# Nanobody variants against heptaprenyl pyrophosphate synthase subunit A

Target, heptaprenyl pyrophosphate synthase subunit A from Macrococcus: MSFYERFLNDIDQLKKRYPFFEMIQVNQDILAQTKLLDLDDQTKCAILAIDTSMRMQDMVDDSNKDRYVLSTDLLSALFYRYLASPFQQTQYQVLTECVARQNELKQLYSQSNDPVVKEKIDNIFVTPFMA

Starting nanobody, numbered sequentially along the chain: QVQLQESGGGLVQAGGSLRLSCAASGRGFSLLDMGWFRQAPGKEREFVATVLSLDGSIVYADFVKGRFTLSRDNAKNMVYLQMNSLKPEDTAVYYCGADYGYTLRVSVSSYDYWGQGTQVTVSS

Backbone model:
């Protein structure tokens, strides 16, 4: 079973438990890059969960906020569950710092429109682990 | 967009000292990892020293062995490399590099912004 199949099985369990839960499609560039990383499957699943959660948070508006806020909370909780099982201090520190850094870069991007900043935002959760 | 300008290179006798400066322009200077890289003729560009934006910690290449000191002045948007006890093998073009990303290891390929370089020549 690939890490992506494990992730999708866990997403299916969330859908069964929480009828309001919905998720956008996993970003295909992130999925492809994550496959290539020298990381265990739990950390790869954590990357997919948090990357998807953060992308959905950017899509929140008045028409979807009740569903998306709750759904992104569940994805973030899943992200932390992946990082705890087993706990890996380096991966935990890196990925949680990436969340904070992505928010800072989004603020910078809104002011600068620098395409390099946008690429860093888009790849923040895979870049730290690339060779 | 970040622009970087190096200065302070030159010719120096072995055992001497130089101080390189890098002026950064653009938004978000405090979010940048910034550092120094060097390239000798016929060789690949290699890491020398960088300061991480997250906590201000400094990473040095093993060959530095305490001879070089990196410092950062956020008020002036400057990064400095104090190079002491210079050896002929330190002869290279020294580049200032900058990167908004967080990374577990410093590599040339992760840095997106580069200066034009400044020549350092150490005579024997």
């Amino acid at each position: 079973m690939s890490f992506y199949e494990r992730f999708l099985n866990d997403i299916d369990q969330l859908k069964k438990r929480y009828p309001f839960f919905e998720m956008i499609q996993v970003n295909q560039d992130i999925l492809a890059q994550t496959k290539l990383l020298d990381l265990d499957d739990q950390t790869k699943c954590a990357i997919l969960a948090i990357d998807t959660s953060m992308r959905m948070q950017d899509m929140v508006d008045d028409s979807n906020k009740d569903r998306y806020v709750l759904s992104t909370d569940l994805l973030s909780a899943l992200f932390y569950r992946y990082l705890a099982s087993p706990f890996q201090q380096t991966q935990y520190q890196v990925l949680t710092e990436c969340v904070a850094r992505q928010n800072e870069l989004k603020q910078l991007y809104s002011q600068s429109n620098d395409p390099v900043v946008k690429e860093k935002i888009d790849n923040i959760f895979v870049t730290p682990f690339m060779a | 967009q970040v622009q970087l300008q190096e200065s302070g290179g030159g010719l120096v006798q072995a055992g001497g000292s130089l101080r390189l400066s890098c002026a950064a322009s653009g938004r978000g200077f405090s979010l940048l990892d910034m550092g120094w890289f060097r390239q000798a003729p016929g060789k690949e560009r290699e890491f020398v020293a960088t300061v991480l934006s997250l906590d201000g910690s400094i990473v040095y290449a093993d060959f530095v062995k305490g001879r070089f000191t990196l410092s950062r002045d956020n008020a002036k948007n400057m990064v400095y490399l104090q190079m002491n006890s210079l050896k002929p093998e330190d002869t290279a073009v020294y580049y200032c590099g900058a990167d908004y990303g967080y990374t577990l290891r410093v590599s040339v390929s992760s840095y997106d912004y580069w200066g034009q370089g400044t020549q350092v020549t150490v005579s024997s």

All structures here are computed rather than measured, so every effect on binding is a prediction.

## Variant 1

The starting nanobody, the first reference, receives p.Ser53Thr in CDR2 and p.Asp99Thr in CDR3. Ser53 hydrogen-bonds to target Arg101, and Asp99 forms a salt bridge with target Lys120.

Predicted affinity rises, and this variant becomes the reference. Thr53 keeps a hydroxyl and its hydrogen bond. Thr99 only grazes the lysine, and binder Ser110 loses its backbone hydrogen bond to that residue. These contacts do not explain the gain.

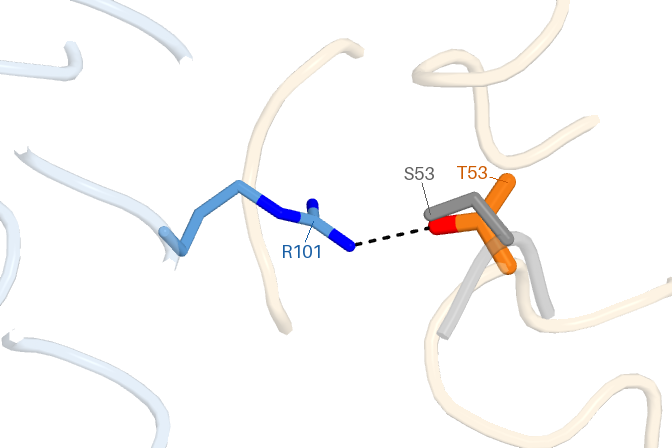
The p.Ser53Thr change beside target Arg101, with the old side chain gray, the new one orange and target residues blue. Only one of the repeated predictions is pictured each time, with dashes for its possible hydrogen bonds; the description keeps to bonds found in a majority of the models.

## Variant 2

Both p.Arg105Leu and p.Tyr113Glu fall in CDR3. Binder Arg105 has no consistent partner, while Tyr113 hydrogen-bonds to target Asp114 and rests on target Val116.

The result is a large predicted loss, with no reliable pose, and the reference stands. Glutamate may be repelled by the target aspartate and lacks a ring to cover the valine, though either change could be responsible.

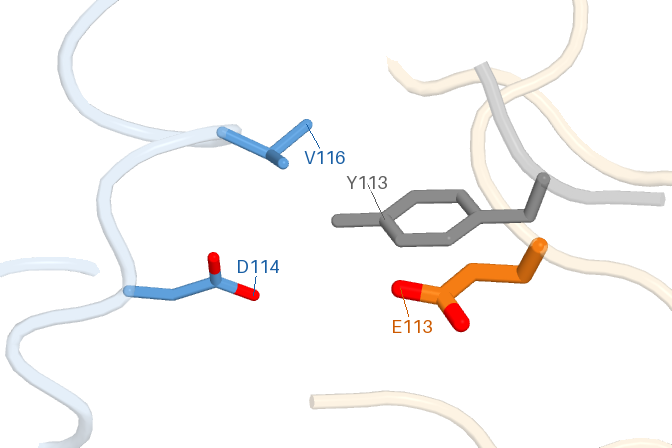
The p.Tyr113Glu change with target Asp114 and Val116.

## Variant 3

This variant pairs p.Tyr100Lys with p.Leu104Gly in CDR3. Tyr100 lies against target Leu105, Leu108 and Val117, its backbone hydrogen-bonded to target Arg101. Binder Leu104 contacts target Val94, Pro128 and Phe129.

It is predicted to bind more weakly and is dropped. Its placement is uncertain, but putting a charge at one nonpolar patch and vacating another plausibly costs hydrophobic burial.

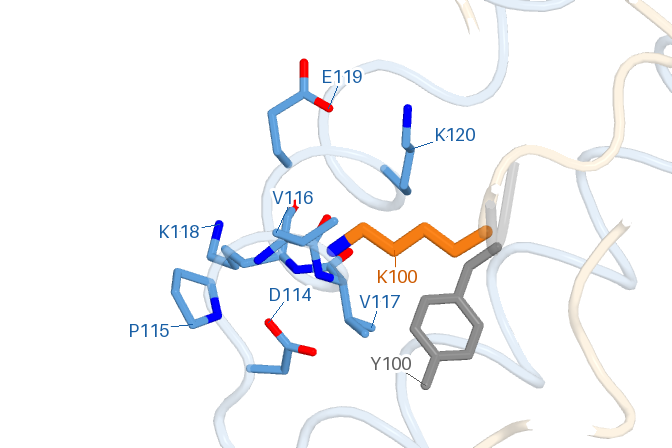
The p.Tyr100Lys change laid onto the reference pose, near target Asp114 through Lys120.

## Variant 4

In CDR1, p.Gly28Phe replaces a glycine that only brushes target Leu108.

Predicted affinity falls, so Gly28 stays. No dependable pose emerges. Although a nearby leucine might suit a nonpolar partner, the ring may be too bulky for this spot or for the loop's shape.

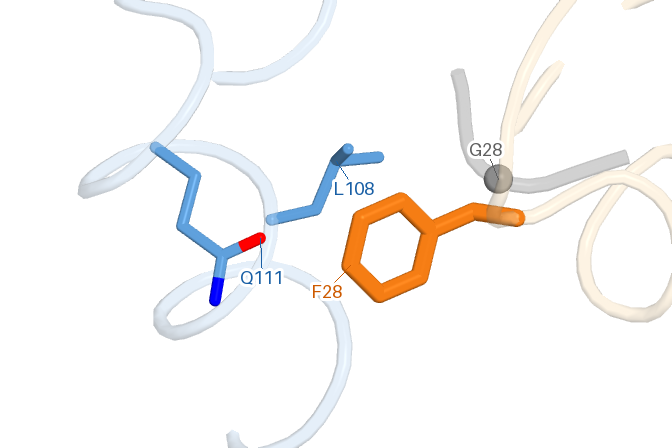
The p.Gly28Phe change with target Leu108 and Gln111.

## Variant 5

Here CDR3 takes p.Tyr102Gln and p.Asp112Leu. Tyr102 leans on target Cys98 and Pro128. Asp112 sits against target Val116 and forms a salt bridge with target Lys120.

A large predicted loss rules the pair out, and the binding mode is unresolved. Leucine may fit poorly beside the charged lysine, but its effect cannot be separated from that of replacing the tyrosine.

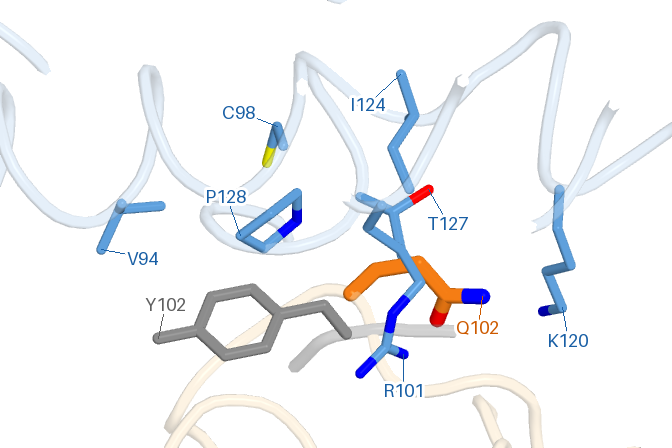
The p.Tyr102Gln change laid onto the reference pose, with target residues including Cys98, Arg101 and Pro128.

## Variant 6

The changes are p.Leu54Phe in CDR2 and p.Tyr113Asn in CDR3. Leu54 touches target Glu97; Tyr113 hydrogen-bonds to target Asp114 and covers target Val116.

The variant is predicted to bind more weakly, and neither change is kept. The model cannot place it reliably. Asparagine may be too short to reproduce the tyrosine's contacts, and the larger phenylalanine could also contribute.

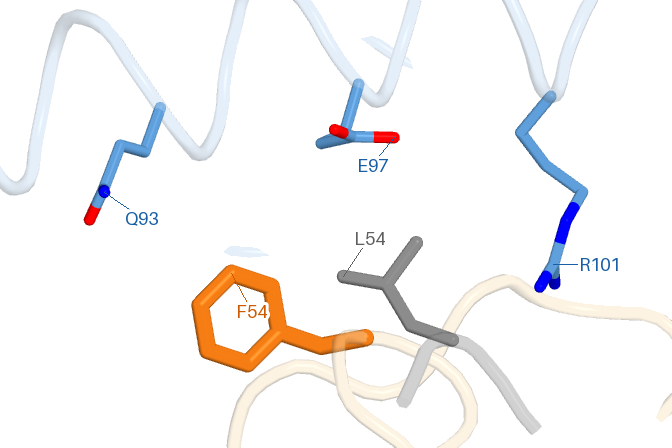
The p.Leu54Phe change laid onto the reference pose, with target Gln93, Glu97 and Arg101.

## Variant 7

This variant combines p.Tyr100Glu, p.Gly101Thr and p.Leu104Gly in CDR3. Tyr100 packs against target Leu105, Leu108 and Val117, with a backbone hydrogen bond to target Arg101. Binder Gly101 skims target Arg101 and Lys120, and binder Leu104 meets target Val94, Pro128 and Phe129.

Predicted affinity falls sharply, leaving the reference in place. No clear pose is found. As in variant 3, losing both hydrophobic anchors is a likely cause; the threonine's role is unknown.

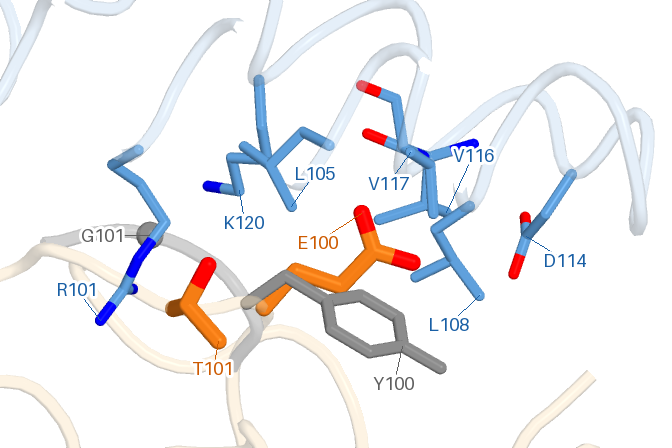
The p.Tyr100Glu and p.Gly101Thr changes laid onto the reference pose, with target residues including Arg101, Leu105, Leu108 and Lys120.

## Variant 8

With p.Gly28Leu, an aliphatic side chain replaces the CDR1 glycine at the edge of target Leu108.

This is a predicted loss and is not retained. The pose is doubtful, as with phenylalanine, suggesting that the position has little room for large side chains, aromatic or otherwise.

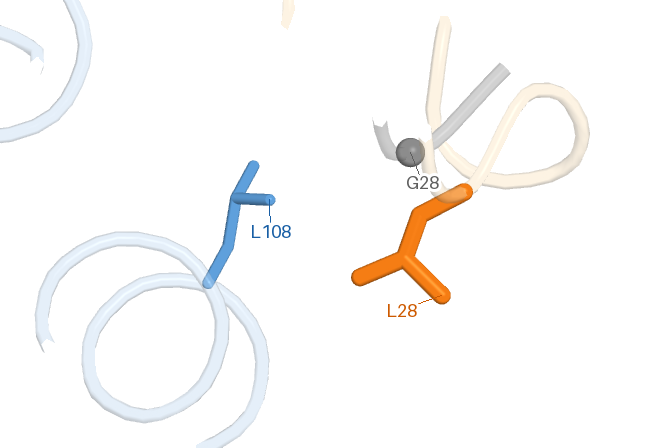
The p.Gly28Leu change next to target Leu108.

## Variant 9

The single change p.Asp55His alters a CDR2 residue with no persistent target contact.

The variant is predicted to bind more tightly and becomes the reference. His55 has no steady partner either, so direct contacts offer no explanation. Removing a negative charge near target Glu97, which neighboring binder Leu54 touches, might help.

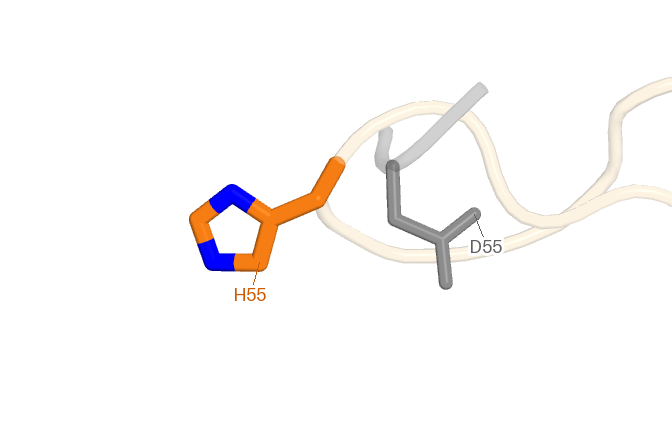
The p.Asp55His change, with no target residue close enough to be drawn.

## Variant 10

In CDR3, p.Asp112Phe replaces the aspartate that contacts target Val116 and pairs with the charge of target Lys120.

There is a large predicted loss, and Asp112 is retained. The complex has no trustworthy pose. Together with variant 5, this suggests that bulky hydrophobic groups suit the site poorly.

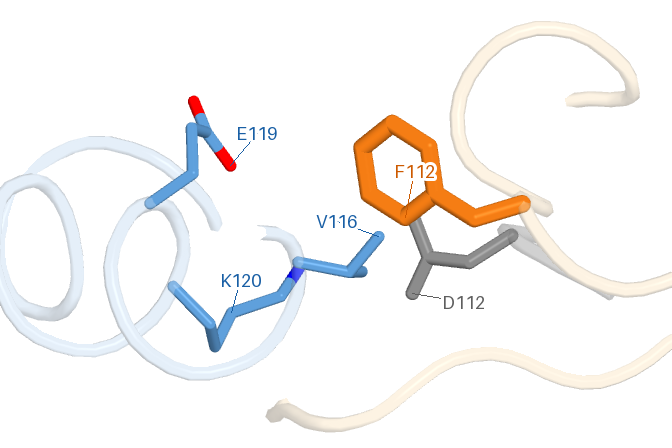
The p.Asp112Phe change with target Val116, Glu119 and Lys120.

## Variant 11

CDR1 receives p.Gly28Thr and CDR3 receives p.Tyr100Arg. Gly28 lies just within reach of target Leu108, while Tyr100 nestles against target Leu105, Leu108 and Val117.

Predicted affinity falls steeply, the pose is undetermined, and both changes are discarded. Arginine is probably a poor match for this nonpolar patch flanked by positive residues, although the branched threonine may also crowd CDR1.

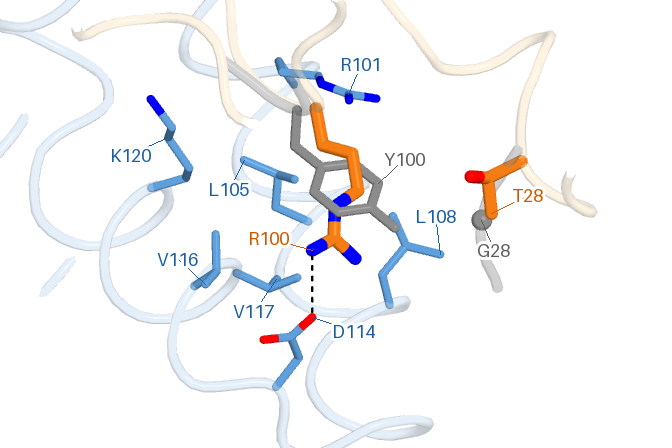
The p.Tyr100Arg and p.Gly28Thr changes, with target residues including Arg101, Leu105, Leu108 and Val117.

## Variant 12

This variant carries p.Arg27Thr and p.Leu31Gln in CDR1, plus p.Tyr102Phe in CDR3. Arg27 rests on target Leu108. Leu31 contacts target Glu104 and Leu108, and its backbone hydrogen-bonds to target Arg101. Tyr102 meets target Glu97, Cys98 and Pro128.

The combination gives a predicted loss and is set aside. Thr27 hardly reaches the leucine. Gln31 keeps the backbone bond and adds a hydrogen bond to the same arginine, but gives up its packing. Phe102 preserves the ring contacts and also touches target Arg101, while binder Leu104 loses its backbone hydrogen bond to target Pro128. The lost packing and backbone bond may outweigh the additions.

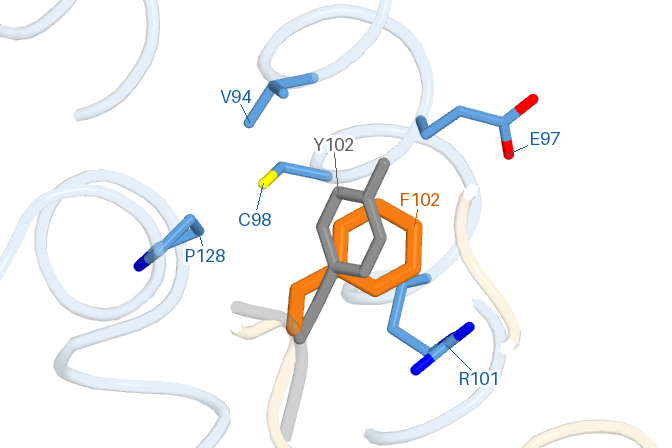
The p.Tyr102Phe change with target Val94, Glu97, Cys98, Arg101 and Pro128.

## Variant 13

CDR3 takes p.Gly101Tyr, p.Leu104Val and p.Tyr113His together. Binder Gly101 grazes target Lys120. Binder Leu104 packs against target Val94 and Phe129 and hydrogen-bonds to target Pro128, backbone to backbone. Tyr113 engages target Asp114 and Val116.

This variant is predicted to bind much more weakly and goes no further. Without a credible pose, the cause is open: tyrosine could crowd the loop, while valine and histidine could fall short of their predecessors' partners.

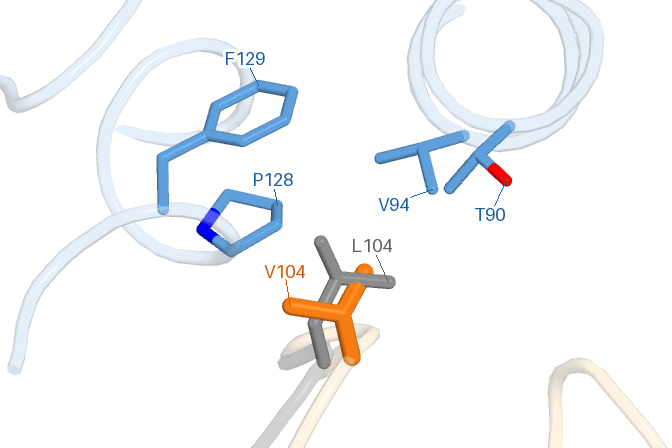
The p.Leu104Val change with target Thr90, Val94, Pro128 and Phe129.

## Variant 14

The change p.Asp33Leu affects a CDR1 residue that makes no lasting contact with the target.

Predicted affinity falls substantially, so the reference keeps Asp33. The pose is uncertain, and no lost contact accounts for the result. The aspartate may support the binder's loops or complement the charge of nearby target Arg101.

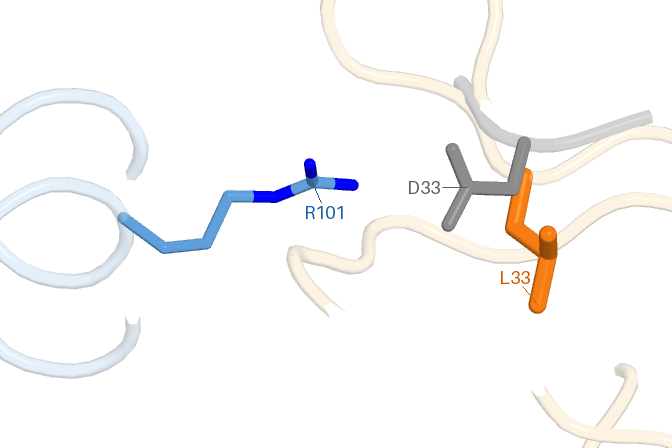
The p.Asp33Leu change laid onto the reference pose, near target Arg101.

## Variant 15

On its own, p.Tyr102Arg replaces the CDR3 ring lying against target Glu97, Cys98 and Pro128.

The outcome is a predicted loss, and the reference is unchanged. Arg102 makes only glancing contact with target Glu97, Arg101, Thr127 and Pro128, forming no salt bridge. It seems to surrender the ring's packing without anything to compensate.

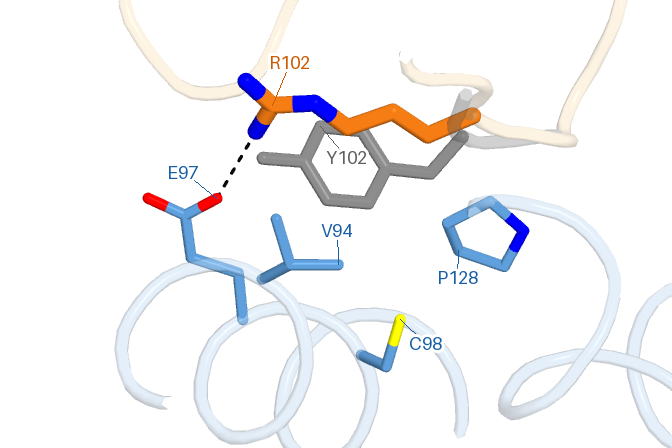
The p.Tyr102Arg change with target Val94, Glu97, Cys98 and Pro128.

## Variant 16

Here p.Gly28Ala in CDR1 accompanies p.Gly101Val and p.Tyr102Gly in CDR3. Binder Gly28 and Gly101 just brush target Leu108 and Lys120, respectively. Tyr102 covers target Glu97, Cys98 and Pro128.

A large predicted gain makes this the new reference. Ala28 packs against target Leu108. Val101 settles against target Lys120, Ile124, Thr127 and Pro128, and its backbone hydrogen-bonds to the lysine. Gly102 only skims target Thr127 and Pro128, but binder Leu54 now reaches target Cys98, Arg101 and Pro128.

Removing the ring may let the valine and leucine fit more closely, while alanine appears small enough for CDR1. No change is isolated, so the credit belongs to the set.

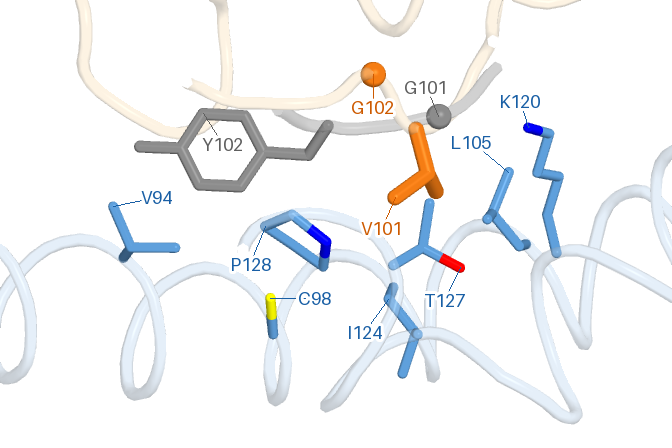
The p.Gly101Val and p.Tyr102Gly changes, with target residues including Cys98, Lys120, Ile124, Thr127 and Pro128.

## Variant 17

With p.Asp112Ser, a small neutral residue replaces the CDR3 aspartate that rests on target Val116 and forms a salt bridge with target Lys120.

Predicted affinity is essentially unchanged, and the reference keeps Asp112. Ser112 has only faint contact with either partner, but binder Ser110 regains a backbone hydrogen bond to the lysine, perhaps compensating. The salt bridge appears dispensable here, so the losses with leucine and phenylalanine may reflect bulk or hydrophobicity more than missing charge.

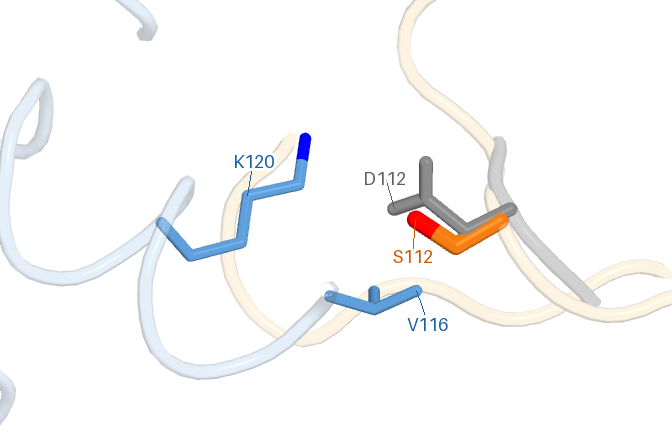
The p.Asp112Ser change with target Val116 and Lys120.

## Variant 18

This variant joins p.Leu54Phe in CDR2 with p.Ser110Pro in CDR3. Leu54 contacts target Glu97, Cys98, Arg101 and Pro128, and Ser110 lightly touches target Lys120.

It is predicted to bind more weakly and is not adopted. Phe54 loses target Pro128 but keeps the other partners, and the Pro110 backbone hydrogen-bonds to target Lys120. Binder His55 gains packing on target Gln93. Binder Thr103 shifts from target Met130 to Pro128, packing against it and hydrogen-bonding to its backbone.

Meanwhile, binder Thr53 and Val101 lose their hydrogen bonds to target Arg101 and Lys120, respectively. Either change could be displacing the loops at the center of the interface.

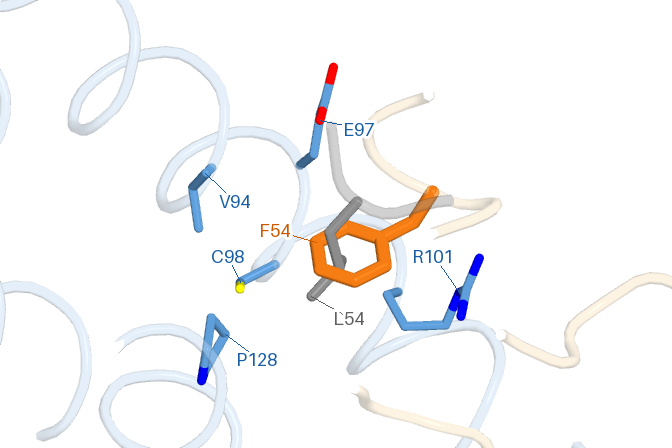
The p.Leu54Phe change with target Val94, Glu97, Cys98, Arg101 and Pro128.

## The best design and what the target favors

Variant 16 is the best overall, with a confidently modeled interface and a large predicted gain over the start. It carries p.Gly28Ala, p.Ser53Thr, p.Asp55His, p.Asp99Thr, p.Gly101Val and p.Tyr102Gly.

Final sequence: QVQLQESGGGLVQAGGSLRLSCAASGRAFSLLDMGWFRQAPGKEREFVATVLTLHGSIVYADFVKGRFTLSRDNAKNMVYLQMNSLKPEDTAVYYCGATYVGTLRVSVSSYDYWGQGTQVTVSS

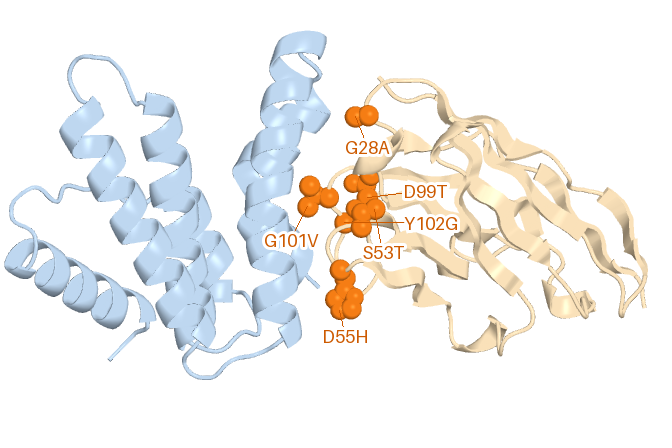
The whole final complex, with the target pale blue, the binder pale orange and side chains that differ from the start as orange spheres.

The predictions favor nonpolar packing along the target's helices, led by CDR3. Binder Tyr100 covers target Leu105, Leu108 and Val117, while binder Leu104 meets target Val94, Pro128 and Phe129. Between them, Val101 packs toward target Ile124 and Thr127, a fit that arrives together with Gly102 and closer packing by Leu54. In CDR1, Arg27 and a small Ala28 rest on target Leu108, and Leu31 lies against target Arg101 and Glu104.

Hydrogen bonds complete the modeled interface. Target Arg101 engages the binder's Thr53 and the backbones of Leu31 and Tyr100. Target Lys120 engages binder Thr99 and the Val101 backbone, and pairs with Asp112, where serine does about as well. Binder Tyr113 offers a hydroxyl for target Asp114 and a ring for target Val116. His55 is also favored, and in the final model contacts target Gln93 and Val94.

Single changes argue against large side chains at binder position 28, leucine at 33, arginine at 102 and phenylalanine at 112. With less certainty, because they occur only in combinations, the predictions also disfavor a charge at binder position 100, a smaller residue at 104, phenylalanine at 54 and replacing Tyr113.